# Mutating a minibinder against a PilT domain protein

The target is a PilT domain protein from Leptospiraceae.

Target sequence: MTYLLDTRALIWFLTEPKKISGKTMKRLLMPETSVYFSSISFWEISLKFSIGKLNLKGGGPDSLLEAAKEQGFKFITVSEQDALGFANVPRHIHSDPFDRMLIWQAVSRGLTLVSAEAQLSEYQALGLKWVW

Starting binder sequence: MSFFQRRIKRRALALIKILKKQVRKFMKKMKEGDPGDEAEYQRNLSARKKYQYLAFLAEELVIGLETGAMSAEEVEEELEEVEEKAKKLIEETQ

Predicted complex (target, then binder):
Amino acid sequence: MTYLLDTRALIWFLTEPKKISGKTMKRLLMPETSVYFSSISFWEISLKFSIGKLNLKGGGPDSLLEAAKEQGFKFITVSEQDALGFANVPRHIHSDPFDRMLIWQAVSRGLTLVSAEAQLSEYQALGLKWVW
Amino acid sequence: MSFFQRRIKRRALALIKILKKQVRKFMKKMKEGDPGDEAEYQRNLSARKKYQYLAFLAEELVIGLETGAMSAEEVEEELEEVEEKAKKLIEETQ
């Protein structure tokens, strides 16, 4: 199974794992599982941290990135195809561009998005697979 | 909590401690290994993931016992399986 963590799931896994359900944690910890995280999540983290909208225990965004790498999570960047293709994700009044990019990266790569967001069912027609 | 339940819980906690020590050992090996040796990194990562998963399973058994979601007999049976897998993994990763 191949998973893409959304930004909140990534932060929770690394800093507050008790906020992730036992079922989801079991999926992420299975030895055959591959877990990805996106550079778009670190753009969001860095932005929110820099303006005081995100509190991180420890050393901040750099320490969080190091922790993700220490878990053996795989890093994906925003490609040219991602930058153009995320426009295929229908805009919704409550969906932000970070979430839309993560949805597209999951869809275009066949990754299952790990997200606690309640409204992801709207993206099933786009081919989104998601769990929580 | 009954005497039997306390014994099973103590046994599970001891196993968790052993498994988490192995997790830390292999995380250190991943960090301190030769950056050019991908096979070594993947072996250490694989071992760390296996120990971490077993530790997670044992932790879930403690929670099941504490919340009453599992009987002590059910927990003991599942704990024996985790213990057996841990023993084999320790032998494989020495």
């Amino acid at each position: 199974m191949t998973y893409l963590l959304d930004t909140r799931a990534l932060i929770w896994f690394l800093t507050e794992p008790k906020k992730i359900s036992g079922k989801t944690m079991k999926r992420l910890l299975m030895p055959e599982t591959s877990v990805y995280f996106s550079s778009i999540s670190f753009w969001e983290i860095s932005l929110k941290f820099s303006i005081g909208k995100l509190n991180l225990k420890g050393g901040g965004p750099d320490s969080l990135l190091e922790a993700a790498k220490e878990q053996g999570f795989k890093f994906i960047t925003v490609s040219e195809q991602d930058a153009l293709g995320f426009a295929n994700v229908p805009r919704h009044i409550h969906s932000d561009p970070f979430d839309r990019m993560l949805i597209w990266q999951a869809v275009s790569r066949g990754l299952t998005l790990v997200s606690a967001e309640a409204q992801l069912s709207e993206y099933q027609a786009l081919g989104l697979k998601w769990v929580w | 909590m009954s005497f039997f339940q306390r014994r099973i819980k103590r046994r599970a906690l001891a196993l968790i401690k052993i498994l988490k020590k192995q997790v830390r050992k292999f995380m250190k090996k991943m960090k301190e290994g030769d950056p050019g040796d991908e096979a070594e990194y993947q072996r250490n990562l694989s071992a760390r993931k296996k120990y971490q998963y077993l530790a997670f399973l044992a932790e879930e058994l403690v929670i099941g016992l504490e919340t009453g979601a599992m009987s002590a007999e059910e927990v003991e049976e599942e704990l024996e399986e985790v213990e057996e897998k841990a023993k084999k993994l320790i032998e494989e990763t020495q």

All structures and binding effects below are model predictions, and experiments might show something different.

## 1. Q52R

Q52R is predicted to leave binding about as it is. In the starting design, Gln52 on the binder's second helix rests against target Leu29. Arginine keeps that contact, reaches target Phe13 and forms a hydrogen bond with target Gln71. These extra contacts bring no clear gain, so the starting design remains the incumbent, the best design so far.

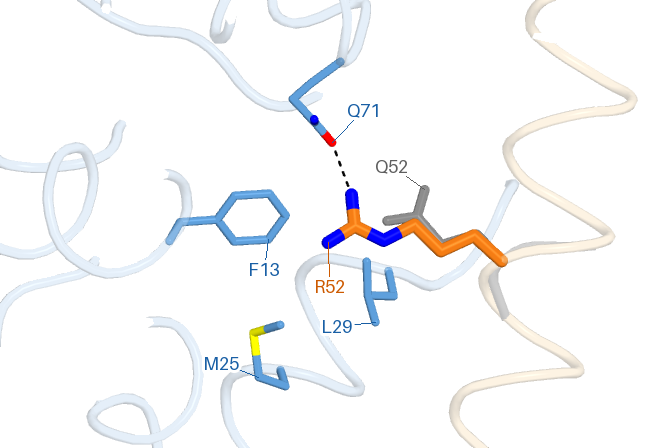
Q52R with target Phe13, Met25, Leu29 and Gln71, showing the old side chain in gray, the new one in orange and target residues in blue. In every panel, a dashed line is a polar contact in that particular model; only those that persist from model to model count as bonds in the text.

## 2. E40A

The E40A variant should bind about as well as the incumbent. Binder position 40 lies on helix 2, but neither glutamate nor alanine makes lasting contact with the target. The lost negative charge appears to matter little, and the mutation is not kept.

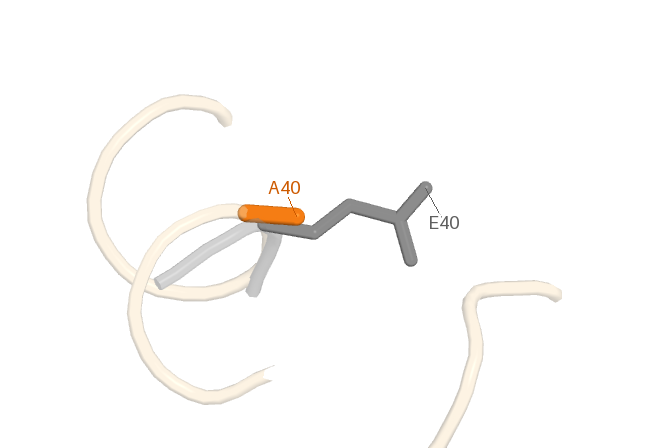
E40A, with no target residue near enough to draw.

## 3. R48N

R48N is predicted to reduce affinity. Binder Arg48, on helix 2, lies against target Gln71 and donates a hydrogen bond to its backbone. Asparagine loses both interactions. It can form hydrogen bonds too, but is probably too short to span the gap. The incumbent keeps its arginine.

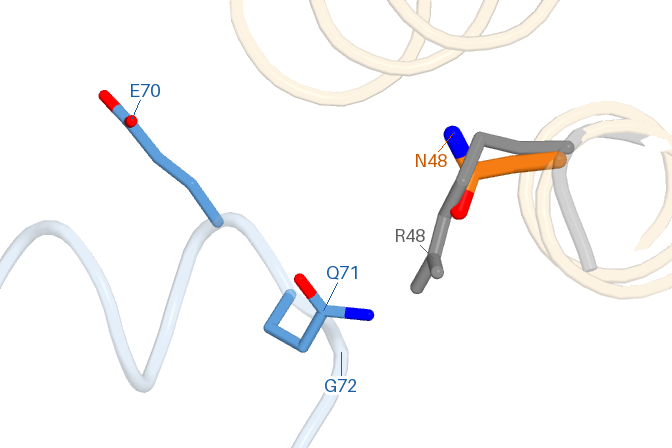
R48N beside target Glu70, Gln71 and Gly72.

## 4. A69E

The binder is changed by A69E, with no net effect on predicted binding. Position 69 sits in a binder loop, clear of the target with either side chain. Elsewhere, binder Gln52 gains a hydrogen bond to target Gln71, while binder Leu45 loses its contact with target Gly72. These indirect shifts bring no advantage, and the incumbent stands.

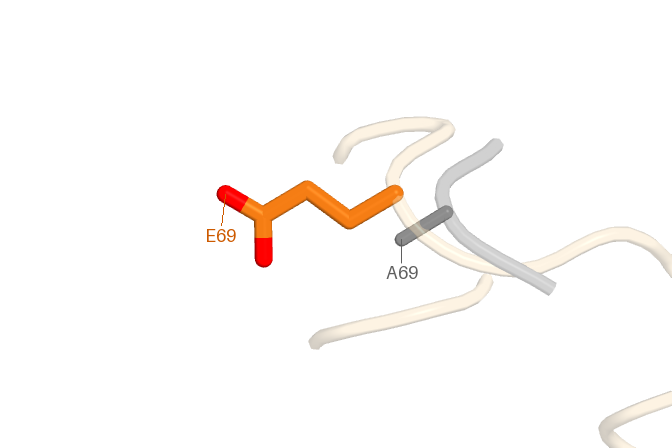
A69E, with no target residue within drawing range.

## 5. L15A

If L15A is applied, predicted binding stays roughly flat. Binder Leu15 is on helix 1, and neither it nor alanine engages the target. Trimming a leucine can cost a helical bundle some stability, but no penalty shows in the binding prediction. The mutation is set aside.

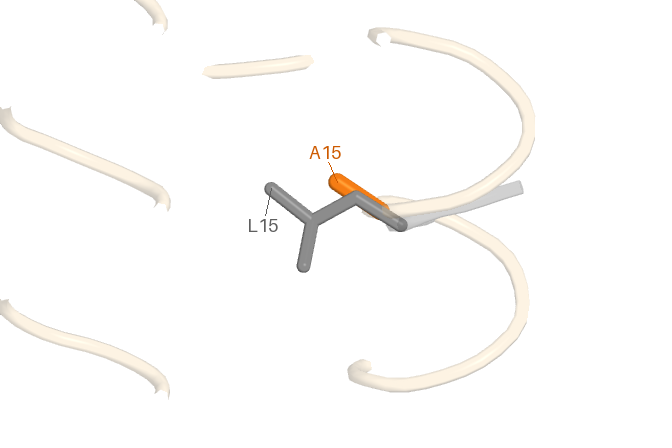
L15A, with no target residue close enough to show.

## 6. Y41L/R48K

With Y41L/R48K installed, the binder is expected to be about equivalent to the incumbent. Both positions are on helix 2. Tyr41 only grazes target Lys69 and Gly72, and leucine gives up that marginal contact. Lys48 retains arginine's packing and backbone hydrogen bond with target Gln71 and adds a bond to its side chain.

Binder Gln52 also bonds to Gln71, but binder Leu45 leaves target Gly72 and binder Lys49 loses its bond to the backbone of target Pro31. Lysine seems long enough to stand in for arginine, although the paired mutation prevents a clean comparison. Neither change is kept.

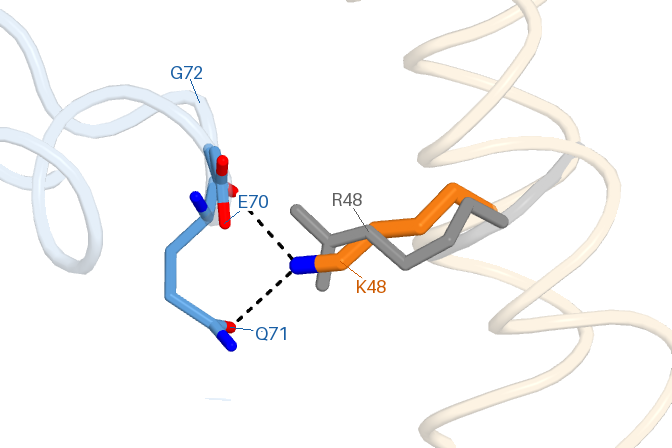
The R48K mutation of this variant, with target Glu70, Gln71 and Gly72.

## 7. Y53F/F56I

Y53F/F56I is predicted to weaken binding greatly. In the incumbent, these helix 2 aromatics cover a largely nonpolar target patch: Tyr53 lies against Lys26, Leu29, Met30 and Pro31, and Phe56 against Gly22, Met25, Lys26 and Leu29. The variant cannot be placed reliably on the target, so its contacts are unknown.

Y53F removes a hydroxyl, while F56I exchanges a flat ring for a smaller, branched side chain. Both replacements are hydrophobic, which suggests that hydrophobicity alone is insufficient. We cannot tell which does the damage, and both are discarded.

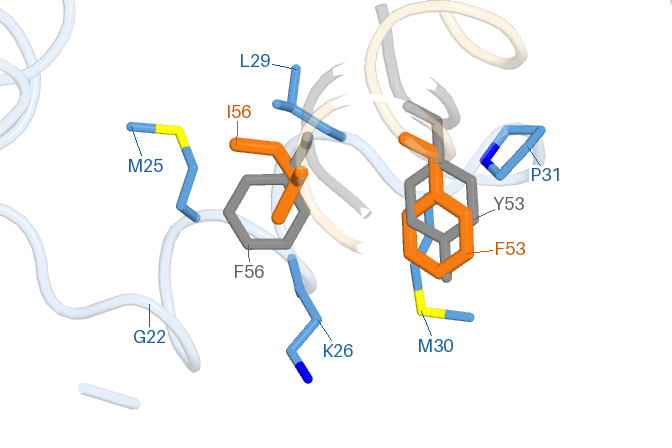
Y53F/F56I with target Gly22, Met25, Lys26, Leu29, Met30 and Pro31.

## 8. M27K

The M27K variant should bind about as tightly as the incumbent. Met27, on binder helix 1, brushes target Glu70. Lysine could in principle pair with that carboxylate, but it forms no persistent contact. Binder Gln52 again picks up a hydrogen bond to target Gln71, without evident benefit. A nearby opposite charge does not guarantee a salt bridge, and methionine stays.

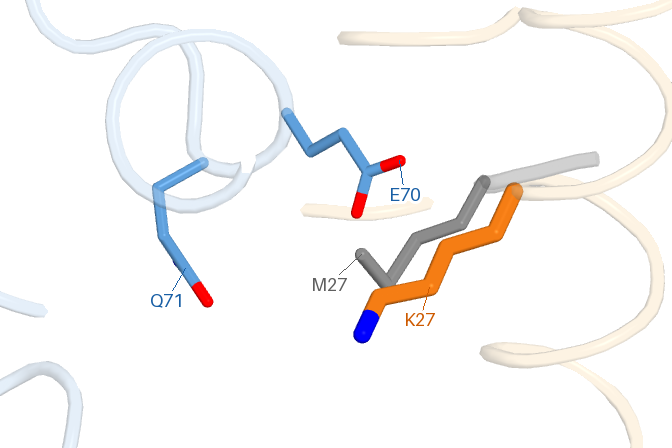
M27K near target Glu70 and Gln71.

## 9. Y53K/F56R

Y53K/F56R is predicted to reduce affinity sharply. The binder's two rings give way to flexible, positively charged side chains, and no dependable bound arrangement emerges. Charged groups are costly to bury against the target's Met25, Leu29 and Met30, and target Lys26 may repel them. Together with variant 7, this suggests that the patch depends on at least one of the original aromatics. The incumbent retains both.

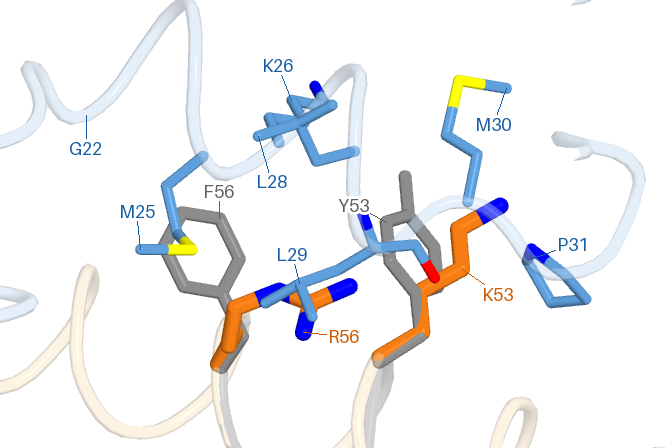
Y53K/F56R laid onto the incumbent's pose, with target Gly22, Met25, Lys26, Leu28, Leu29, Met30 and Pro31.

## 10. R48F/A69E

The binder is changed by R48F/A69E, and predicted binding improves. Phe48 still lies against target Gln71 but cannot make arginine's backbone hydrogen bond. Binder Glu69 stays away from the target. As in variant 4, binder Gln52 gains a bond to Gln71 and binder Leu45 loses its packing with target Gly72.

Since A69E alone is neutral and produces the same shifts, R48F is the likely source of the gain. A broad, rigid ring may cover Gln71 better than flexible arginine or lysine, while asparagine falls short of it. This variant becomes the incumbent, and both mutations carry forward.

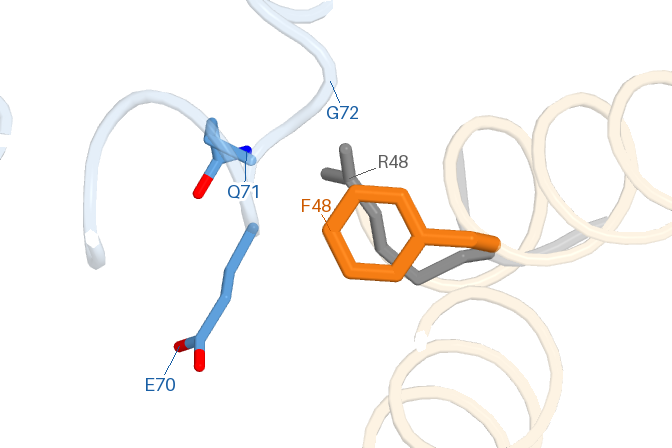
The R48F mutation of this variant, with target Glu70, Gln71 and Gly72.

## 11. Q52R

If Q52R is applied to the new incumbent, predicted binding goes up. Binder Gln52 already touches target Leu29 and bonds to the side chain of target Gln71. Arginine preserves both interactions and adds a hydrogen bond to the Gln71 backbone.

The same mutation is neutral in variant 1, where binder Arg48 is still present. Replacing Arg48 may have freed that backbone for Arg52, or removed repulsion between two arginines one helical turn apart. Either way, a mutation's value depends on its background. Q52R joins R48F/A69E in the incumbent.

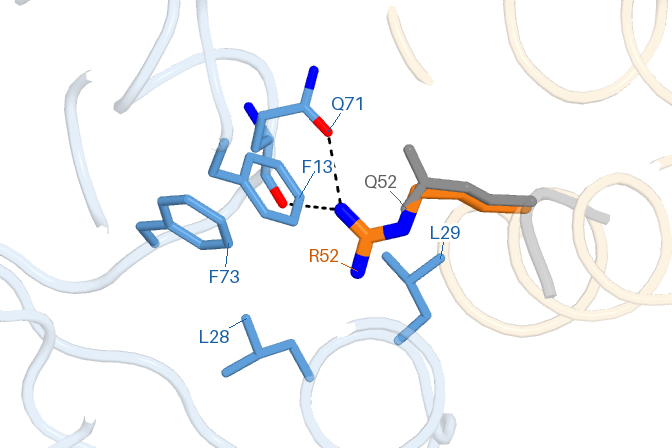
Q52R with target Phe13, Leu28, Leu29, Gln71 and Phe73.

## 12. L45F

With L45F installed, the design is expected to be a poorer binder. Leu45, on helix 2, now only skims target Gly72. Phenylalanine makes fuller contact there, but binder Lys49 loses its hydrogen bond to the backbone of target Thr33. The larger ring may nudge the helix enough to cost more than it gains. Leucine is retained.

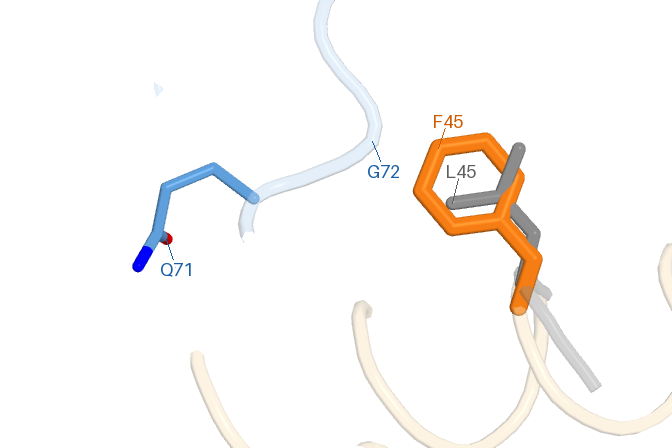
L45F beside target Gln71 and Gly72.

## 13. E40A/E80K

E40A/E80K is predicted to leave binding essentially unchanged. Binder positions 40, on helix 2, and 80, on helix 3, stay out of the interface before and after mutation. The binder's net charge becomes more positive, apparently too far from the target to matter. The incumbent is unchanged.

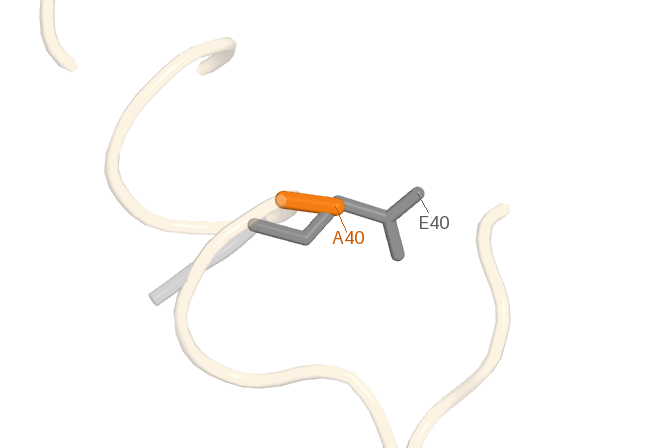
The E40A mutation of this variant, with no target residue near enough to draw.

## 14. K31R/R52G

The K31R/R52G variant should bind far less tightly than the incumbent. Lys31, on binder helix 1, forms salt bridges with target Glu66 and Glu70, while binder Arg52 links target Leu29 and Gln71. After mutation, the binder has no trustworthy placement on the target.

Arginine preserves the charge at 31, whereas glycine removes the whole side chain at 52 and tends to destabilize helices. R52G is thus the likelier culprit on chemical grounds, but neither mutation is tested alone. Both are dropped.

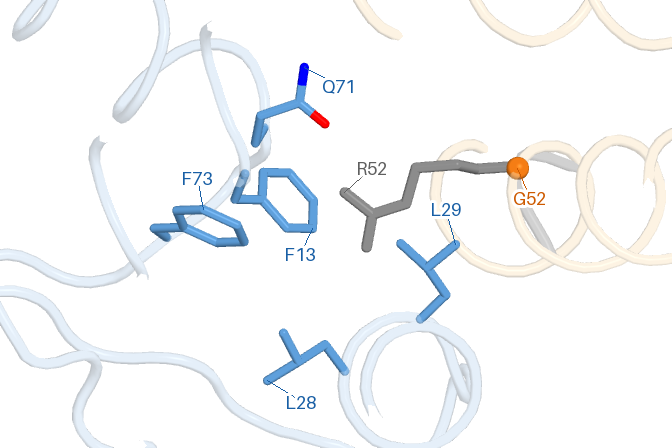
R52G from this variant, laid onto the incumbent's pose, with target Phe13, Leu28, Leu29, Gln71 and Phe73.

## 15. M1L

M1L is predicted to be roughly neutral for affinity. Neither side chain at the binder's N-terminus engages the target. Binder Arg52 loses its hydrogen bond to the backbone of target Gln71, a shift that the contacts at position 1 do not explain. The mutation is not adopted.

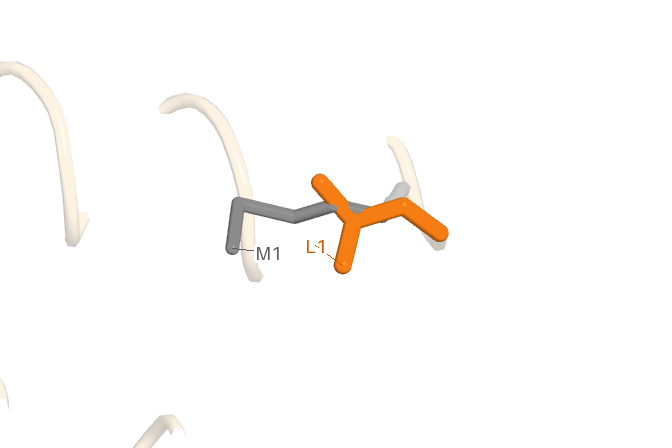
M1L, with no target residue within drawing range.

## 16. Y51H

The binder is changed by Y51H, with no net effect on predicted binding. Although position 51 lies among the interface residues of helix 2, neither ring holds a contact with the target. Binder Arg52 again loses its bond to the target's Gln71 backbone without apparent cost, so that bond alone may not explain the gain in variant 11. The incumbent stands.

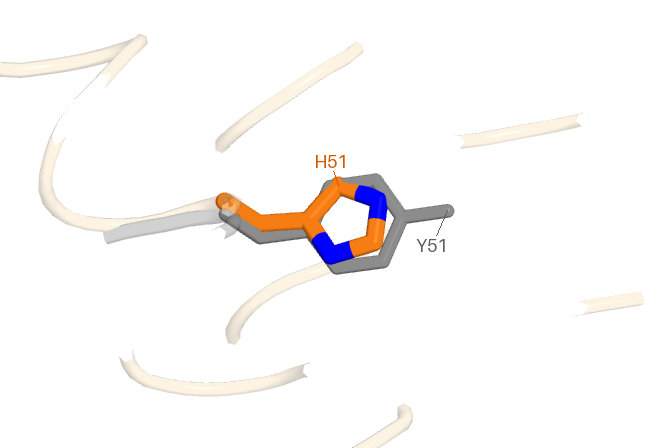
Y51H, with no target residue close enough to show.

## What the predictions favor

The best design overall is variant 11, carrying R48F/Q52R/A69E. Its interface is modelled with confidence, and it is predicted to bind far better than the starting design.

Final binder sequence: MSFFQRRIKRRALALIKILKKQVRKFMKKMKEGDPGDEAEYQRNLSAFKKYRYLAFLAEELVIGLETGEMSAEEVEEELEEVEEKAKKLIEETQ

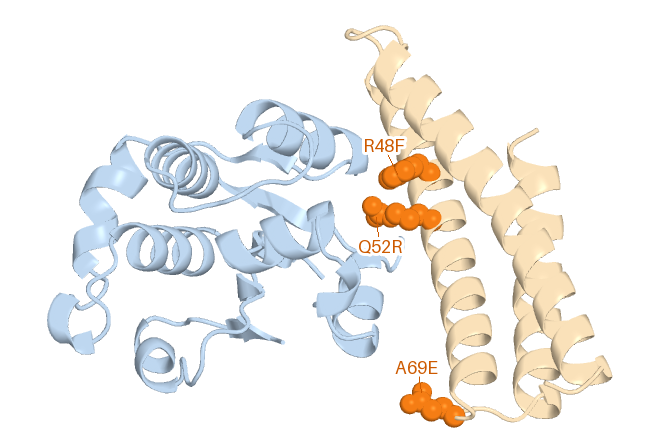
The final complex, with the target in pale blue, the binder in pale orange and side chains that differ from the start as orange spheres.

The predictions favor a binder whose second helix carries most of the interface. Tyr53 and Phe56 provide aromatic cover for the target patch formed by Met25, Lys26, Leu29, Met30 and Pro31. Around target Gln71, the favored pairing is a ring at binder position 48 and a long hydrogen-bond donor, arginine, at 52.

In supporting roles, binder Lys49 and Lys50 lie against target Pro31, and Lys49 bonds to the backbone of target Thr33. From helix 1, Met27 contacts target Glu70, and Lys31 supplies a positive charge for target Glu66 and Glu70.

The predictions argue against a short polar side chain at binder position 48, a bulky ring at 45, replacing the aromatics at 53 and 56 together, and glycine at 52, at least alongside K31R. Mutations away from the interface show little effect, and an added contact is no guarantee of better predicted binding.